# Interface mutations in a minibinder against an Ilyobacter ErfK/YbiS/YcfS/YnhG family protein

The target is an ErfK/YbiS/YcfS/YnhG family protein from Ilyobacter, or possibly one domain of it.

Target sequence: MNMKRISTKLTNKFLLIFFIICSAVYADKKIDLVKVDKSSKKMFLMSGNQVIKIYDISLGIDPIGHKGKSGDNKTPEGIYTLDYKNSQSIYYKSIHISYPNEKDKAAAAQKGWDPGGDITIHGQKKGSLSKEEWTEGCIGVTNEEMDEIWELLQLPVTIIIEPR

The binding site consists of several strands, their adjoining loops and a small part of a helix. An 89-residue minibinder meets it mainly through its second and third helices.

Starting binder sequence: SKKEMKKLAKEIIKELKKKKPDQKKLDKLRERLAEAAMENLKGGDLEKIARLLTAKARVKTYRVKKEGSEEEAKEDMDKAEDIYQELFG

The two are predicted to dock like this:
């Protein structure tokens, strides 16, 4: 076997190893958790223990406590699912958060309240040049940030919204 | 309690392994586990529970097809089991 044939085989093996390594690195970037810290107004997209992206977000006007009823201007707290995307939102694009859950519905029913709904992560209102400073309970980002989140998130993904 | 969370997580994994998982049972188990985790865990341990719930939700979402869908469901089942062992093993 001559030296040219051996060199060619080694070069092809390096190219195959390179593709395998690149695939493994890409797979490690799959987001499996979204975390919201209401105190710092930050949202973290995570893959395992690694923070992949951090966003400065806007939240409901009333910054303290779990959402209990429609119109209270609070962002929910707890564990929810990001369950579907909406590309035709008046806020550019949105990703739905599974509020209210059964506990939320029961708590509101006990008090004769409507728990509300339609809580999302969303971009900017049509015609706006910037994201809102605060929302009525949703999680607001810029349109550019929403596009990035859209590409990074393969739904469903669990979201933790930590209490304030 | 941590014992209760371990039992709930094990029941979720066991149910997901069935050919026809009971979705109402899984939904109830998920809600109980999520509530217990929020009350009793924080930091990295809470995040592990949330990642287990992502894997569970993805197994539920994937449809049985030829190799592609079954392989994705198996990957998320394996992730759920690995997280269980990290947290409770």
């Amino acid at each position: 076997m001559n030296m040219k044939r051996i060199s060619t085989k080694l070069t092809n093996k390096f190219l195959l190893i390179f593709f395998i390594i690149c695939s493994a690195v890409y797979a490690d970037k799959k987001i499996d958790l979204v975390k919201v810290d209401k105190s710092s107004k930050k949202m973290f997209l995570m893959s395992g223990n690694q923070v992949i992206k951090i966003y400065d977000i806007s939240l409901g006007i009333d910054p303290i406590g779990h959402k209990g009823k429609s119109g209270d201007n609070k962002t929910p707290e707890g564990i929810y699912t990001l369950d579907y995307k909406n590309s035709q939102s008046i806020y550019y694009k949105s990703i739905h958060i599974s509020y209210p859950n059964e506990k939320d519905k029961a708590a509101a029913a006990q008090k004769g309240w409507d728990p509300g709904g339609d809580i999302t992560i969303h971009g900017q209102k049509k015609g706006s040049l910037s994201k809102e400073e605060w929302t009525e309970g949703c999680i607001g980002v810029t349109n550019e940030e929403m596009d990035e989140i859209w590409e990074l998130l393969q739904l469903p993904v669990t979201i933790i919204i930590e209490p304030r | 309690s941590k014992k209760e969370m371990k039992k709930l997580a094990k029941e979720i994994i066991k149910e997901l392994k069935k050919k026809k998982p009971d979705q109402k049972k899984l939904d109830k188990l998920r809600e109980r586990l999520a509530e217990a985790a929020m009350e009793n865990l924080k930091g990295g341990d809470l995040e592990k529970i949330a990642r287990l719930l992502t894997a569970k939700a993805r197994v539920k979402t994937y449809r049985v097809k030829k190799e592609g869908s079954e392989e994705e469901a198996k990957e998320d089942m394996d992730k759920a089991e690995d997280i269980y062992q990290e947290l409770f093993g």

Binder helix 2 lies against target Ile79, Thr81, Glu102 and Lys103. Helix 3 runs along target Pro156, Thr158 and Ile160 and also reaches the target segment from Lys30 to Lys35. All structures and changes in binding described here come from computation, not experiment. Each trial makes one mutation in the parent sequence, meaning the best design up to that point.

## Trial 1: Ala57→Phe

Ala57→Phe sharply decreases predicted affinity, and alanine stays. On helix 3, Ala57 rests against target Pro156. The phenyl ring keeps that contact and reaches target Thr81, but binder Arg58 and Thr61 both lose their hold on Pro156, including a hydrogen bond from Arg58 to its backbone. The ring probably props the helix away from the proline.

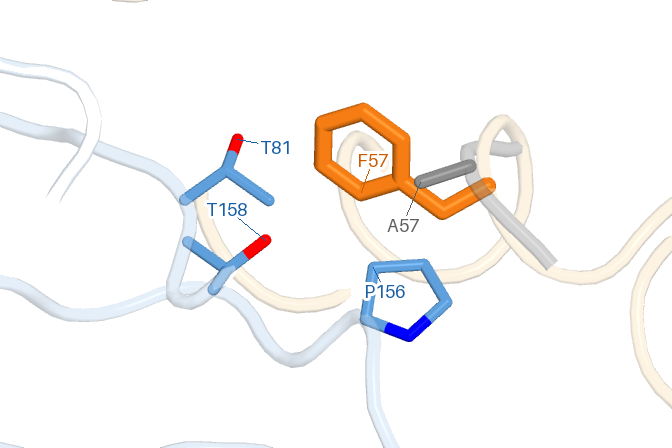
Ala57→Phe beside target Thr81, Pro156 and Thr158, with the old side chain in gray, the new one in orange and target residues in blue. Only one of the repeated predictions is pictured each time, with dashes for its possible hydrogen bonds; the text follows the consensus of the predictions, so the two can differ.

## Trial 2: Thr54→Tyr

Thr54→Tyr is far inferior by the score and is discarded. On helix 3, Thr54 hydrogen-bonds to the backbones of target Asp32 and Thr158 and to the Thr158 side chain. With tyrosine, the binder cannot be placed reliably. Although tyrosine also carries a hydroxyl, its ring is likely too large for this close fit.

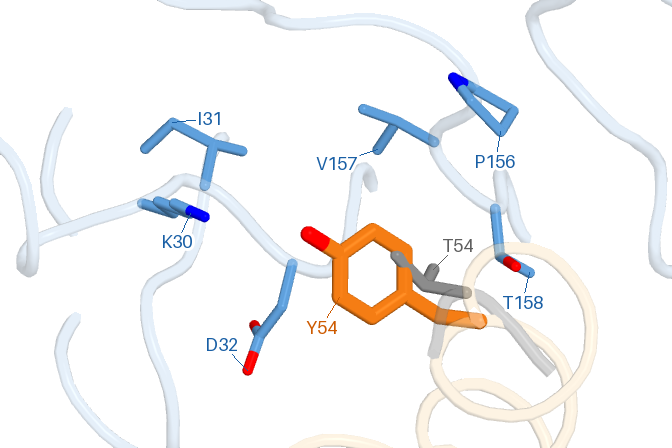
Thr54→Tyr among target Lys30 to Asp32 and Pro156 to Thr158.

## Trial 3: Glu35→Trp

Predicted affinity is essentially unchanged by Glu35→Trp, so the parent sequence stands. Tryptophan lies against target Lys103, as the helix 2 glutamate does, but cannot form its salt bridge. Contact between the broad ring and the lysine may make up for the lost charge pairing.

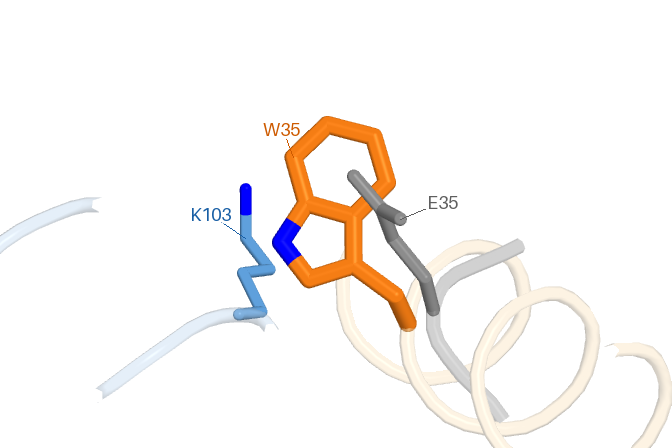
Glu35→Trp next to target Lys103.

## Trial 4: Leu53→Val

With Leu53→Val, predicted affinity decreases greatly, and leucine is retained. This helix 3 residue only grazes target Ile79 and Thr158, and valine grazes Ile79 alone. A few contacts appear elsewhere, but binder Ala50 separates from target Thr158, and binder Thr54 loses its hydrogen bond to target Asp32. Valine, being β-branched and less suited to helices, may disturb the seating of these neighbors.

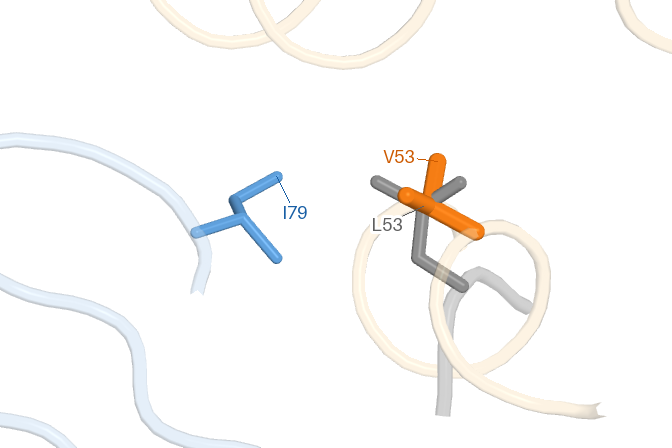
Leu53→Val near target Ile79, with the old binder laid onto the new pose.

## Trial 5: Thr61→Ile

Thr61→Ile increases predicted affinity and enters the parent sequence. Both side chains touch target Pro156 from helix 3, but isoleucine replaces a hydroxyl with hydrocarbon, which plausibly suits the nonpolar proline ring better. Elsewhere, binder Arg58 gains contact with target Lys30, while binder Glu47 loses contact with target Met46. Binder Lys79 is also no longer close to Lys30, which may ease repulsion between the two positive charges.

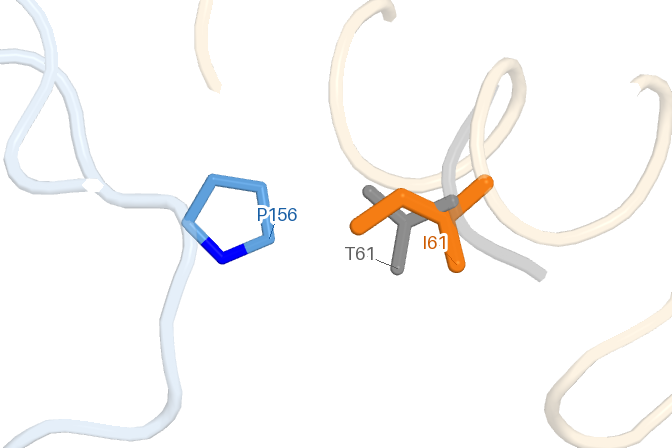
Thr61→Ile against target Pro156.

## Trial 6: Leu46→Gly

Leu46→Gly is comparable to the parent sequence by the score and is not adopted. Leucine contacts target Ile160 from helix 3, whereas glycine has no lasting partner on the target. Binder Leu41 now meets Ile160 and may compensate for the missing side chain.

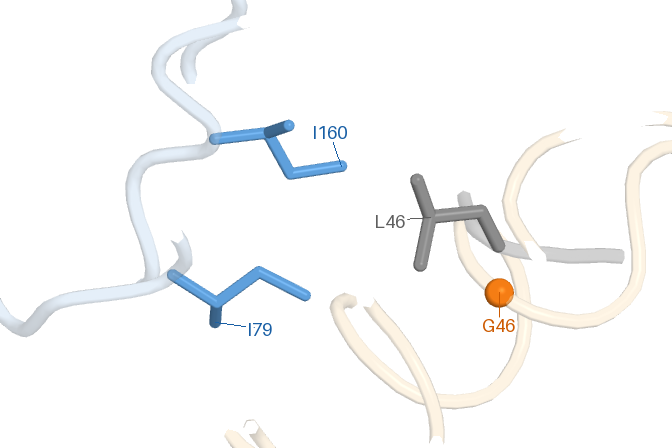
Leu46→Gly near target Ile79 and Ile160.

## Trial 7: Ile61→Tyr

Ile61→Tyr leaves predicted affinity about level, so isoleucine remains. Tyrosine preserves the contact with target Pro156, although binder Arg58 no longer leans on target Lys30. The proline appears to accept either an aliphatic or an aromatic partner here.

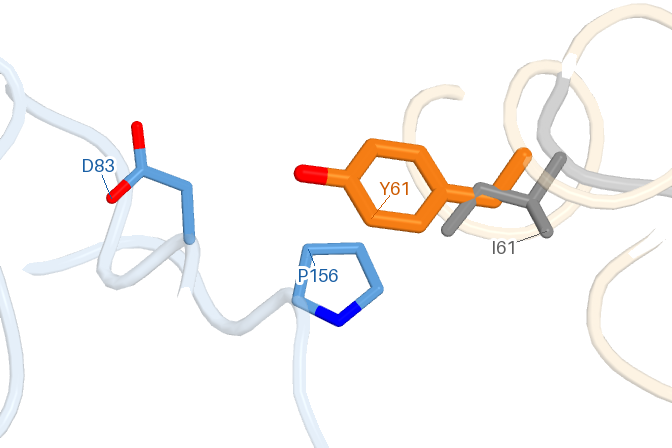
Ile61→Tyr with target Asp83 and Pro156.

## Trial 8: Arg51→Lys

Arg51→Lys makes little difference to predicted affinity and is not carried forward. From helix 3, arginine stretches across target Asp32, Leu33 and Gly48. Lysine keeps the first two contacts and hydrogen-bonds to the Gly48 backbone, suggesting that either long, positively charged side chain serves.

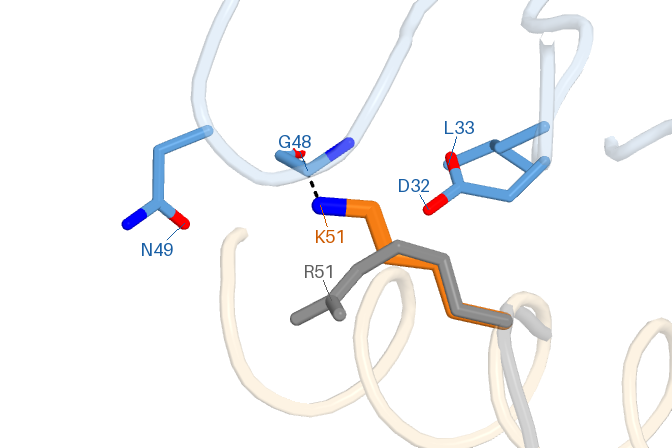
Arg51→Lys beside target Asp32, Leu33, Gly48 and Asn49.

## Trial 9: Arg51→Ser

Predicted affinity decreases steeply with Arg51→Ser, and arginine stays. Serine forms a hydrogen bond to target Asp32 but gives up the broader contact with Asp32, Leu33 and Gly48. The binder shifts, and its Glu47 no longer rests against target Lys35. Together with the lysine result, this implies that one hydrogen bond cannot replace the reach, and perhaps the charge, of a basic residue.

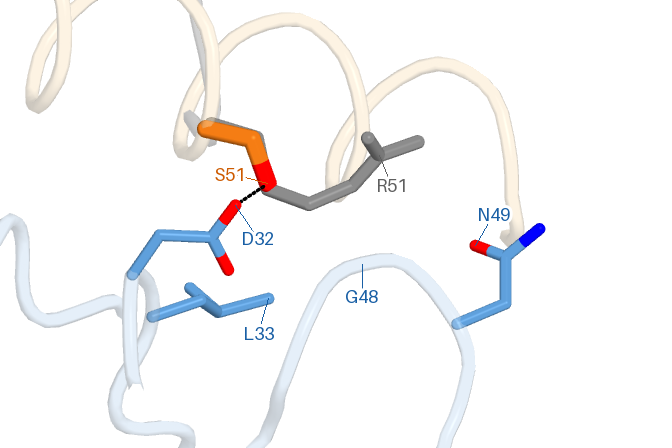
Arg51→Ser beside target Asp32, Leu33, Gly48 and Asn49.

## Trial 10: Leu46→Lys

By the score, Leu46→Lys is far inferior, and it is dropped. Leucine offers target Ile160 a nonpolar partner, while the lysine variant yields no dependable model of the complex. Because glycine is tolerated, the cost probably comes from introducing a long, charged side chain rather than from losing leucine.

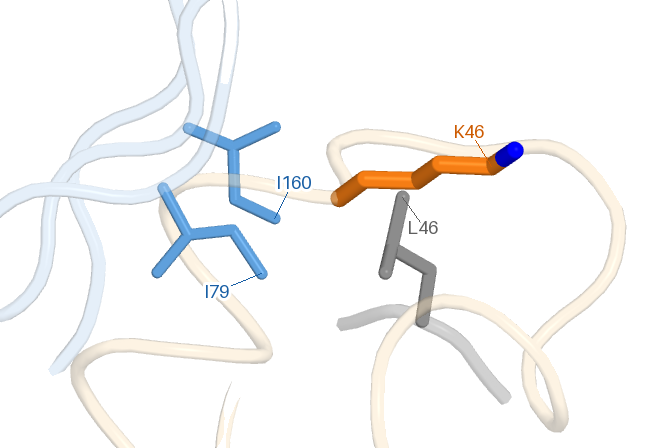
Leu46→Lys near target Ile79 and Ile160, with the variant laid onto the parent's pose.

## Trial 11: Glu31→Lys

Glu31→Lys decreases predicted affinity and is not kept. In the parent sequence, this helix 2 glutamate touches target Asn101 and Glu102 and hydrogen-bonds to the Glu102 backbone. Lysine forms a salt bridge with Glu102, but the bridge between binder Glu35 and target Lys103 disappears. The new charge pair apparently does not repay the lost interactions.

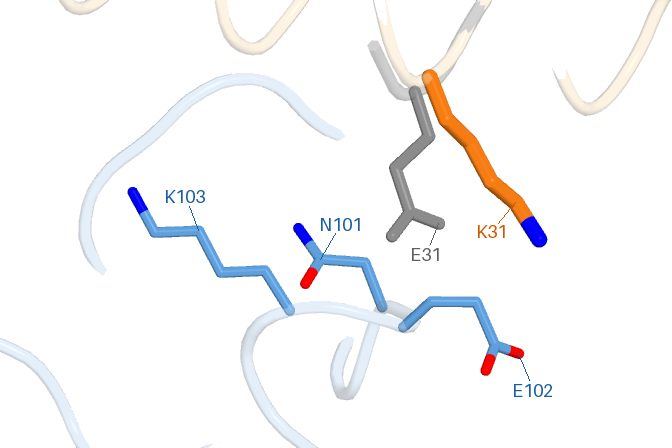
Glu31→Lys facing target Asn101, Glu102 and Lys103.

## Trial 12: Glu31→Asp

Glu31→Asp is superior by the score and joins Ile61 in the parent sequence. Aspartate, one methylene shorter, only brushes target Asn101 and Glu102, where glutamate makes firmer contact. No new contact explains the gain. One possibility is that the shorter side chain holds its negative charge farther from that of Glu102.

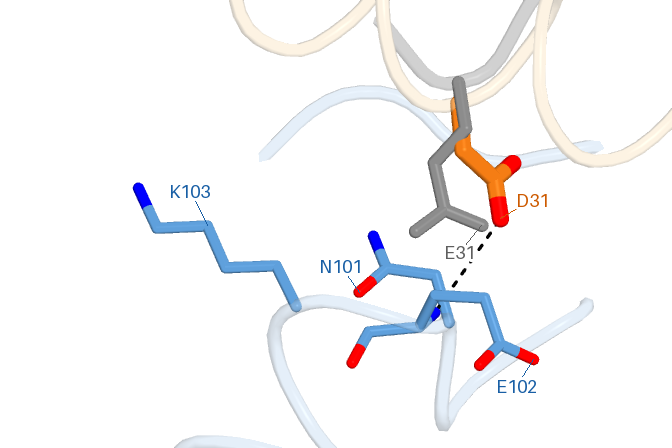
Glu31→Asp facing target Asn101, Glu102 and Lys103.

## Trial 13: Asp31→Leu

A large decrease in predicted affinity follows Asp31→Leu, so aspartate is retained. The light touch on target Asn101 and Glu102 gives way to no persistent contact. The binder also moves, breaking its Glu35 salt bridge to target Lys103 and its Met38 contact with target Pro163. A hydrophobic residue seems poorly matched to this polar patch.

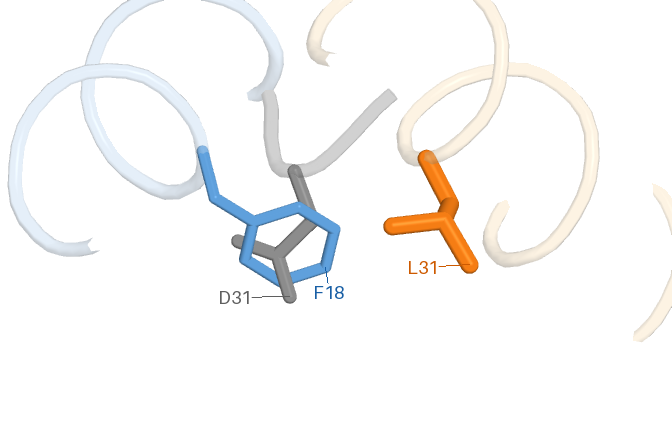
Asp31→Leu with target Phe18, the old binder laid onto the new pose.

## Trial 14: Arg58→Phe

Arg58→Phe is greatly inferior by the score and is set aside. Despite the nearby positive charge of target Lys30, this helix 3 arginine lies against Lys30 and Pro156 and hydrogen-bonds to the backbones of target Ile31, Gln154 and Pro156. The phenylalanine variant has no well-defined placement, likely because its ring can donate none of those bonds.

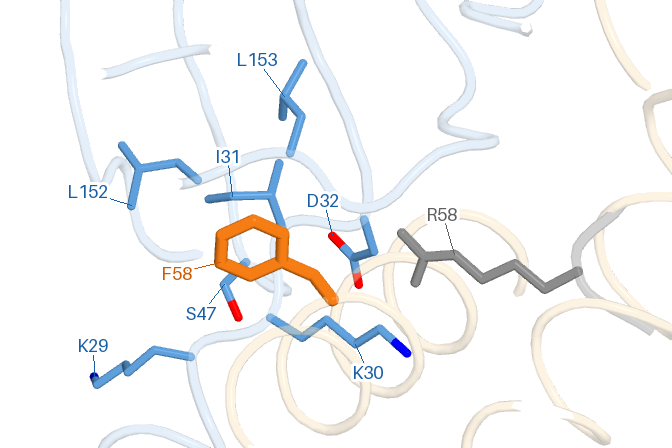
Arg58→Phe near target Lys29 to Asp32, Ser47, Leu152 and Leu153, with the variant laid onto the parent's pose.

## Trial 15: Leu53→Met

Predicted affinity holds roughly steady with Leu53→Met, and leucine stays. Methionine makes fuller contact with target Ile79, without evident benefit. Unlike valine, both leucine and methionine favor helices and lack a β-branch, consistent with a mainly structural role for this position.

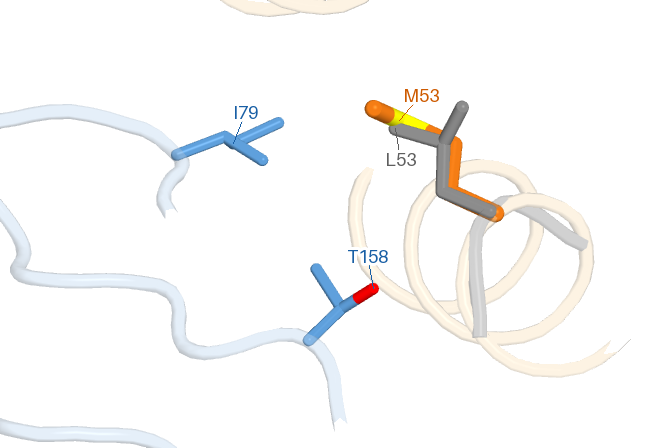
Leu53→Met near target Ile79 and Thr158.

## Trial 16: Leu46→Met

Leu46→Met strongly decreases predicted affinity and is rejected. Whereas leucine sits against target Ile160, the methionine variant cannot be positioned with confidence. Methionine is neutral, so charge cannot account for both this result and that of lysine. Long, unbranched side chains may fit poorly here, but the contacts do not establish why.

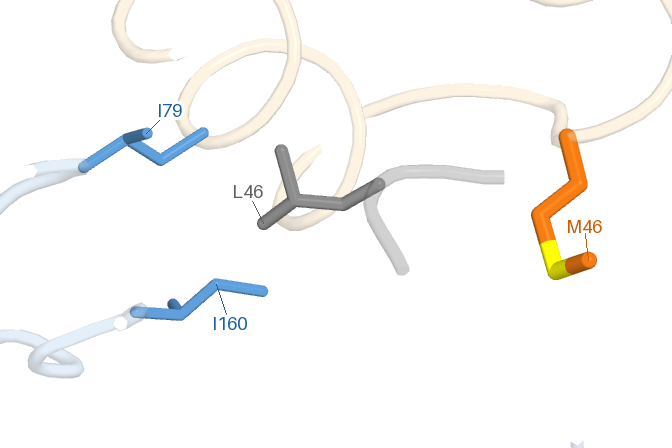
Leu46→Met near target Ile79 and Ile160, with the variant laid onto the parent's pose.

## Final design: Glu31→Asp + Thr61→Ile

The best design carries Glu31→Asp + Thr61→Ile. It is far superior to the starting binder by the score, and its interface is modelled with confidence.

Final binder sequence: SKKEMKKLAKEIIKELKKKKPDQKKLDKLRDRLAEAAMENLKGGDLEKIARLLTAKARVKIYRVKKEGSEEEAKEDMDKAEDIYQELFG

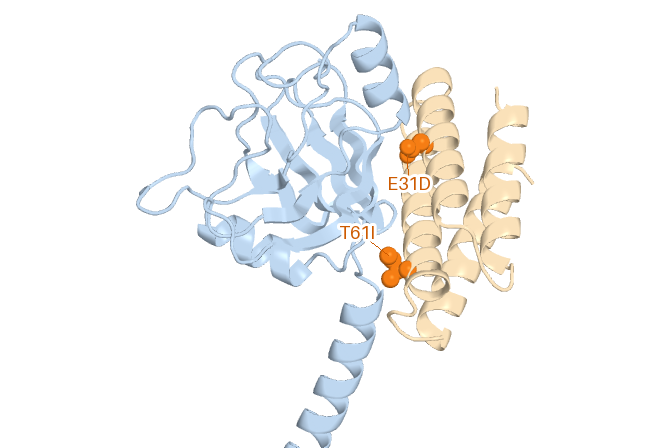
The final complex, with the target in pale blue, the binder in pale orange and the Asp31 and Ile61 side chains as orange spheres.

## What the predictions favor

The predictions favor a helix 3 seated closely along target Pro156 to Ile160. Binder Thr54 and Arg58 supply hydrogen bonds to the target backbone, while the small Ala50 and Ala57 appear to permit a close approach. Binder position 61 prefers a largely nonpolar side chain, isoleucine or tyrosine, against Pro156. Position 51 calls for a long basic residue over target Asp32 and Leu33, next to the salt bridge from binder Glu47 to target Lys35.

On helix 2, binder Ala34 and Met38 cover target Ile79. Binder Glu35 and Glu39 pair with target Lys103, although tryptophan is tolerated at position 35. Of the residues tried at position 31, the short, acidic aspartate fares best.

In the binder, the predictions argue against aromatic rings at positions 54, 57 and 58, serine at 51, valine at 53, lysine or methionine at 46, and lysine or leucine at 31. They favor preserving the existing hydrogen bonds to the target's strands over adding a contact that displaces its neighbors.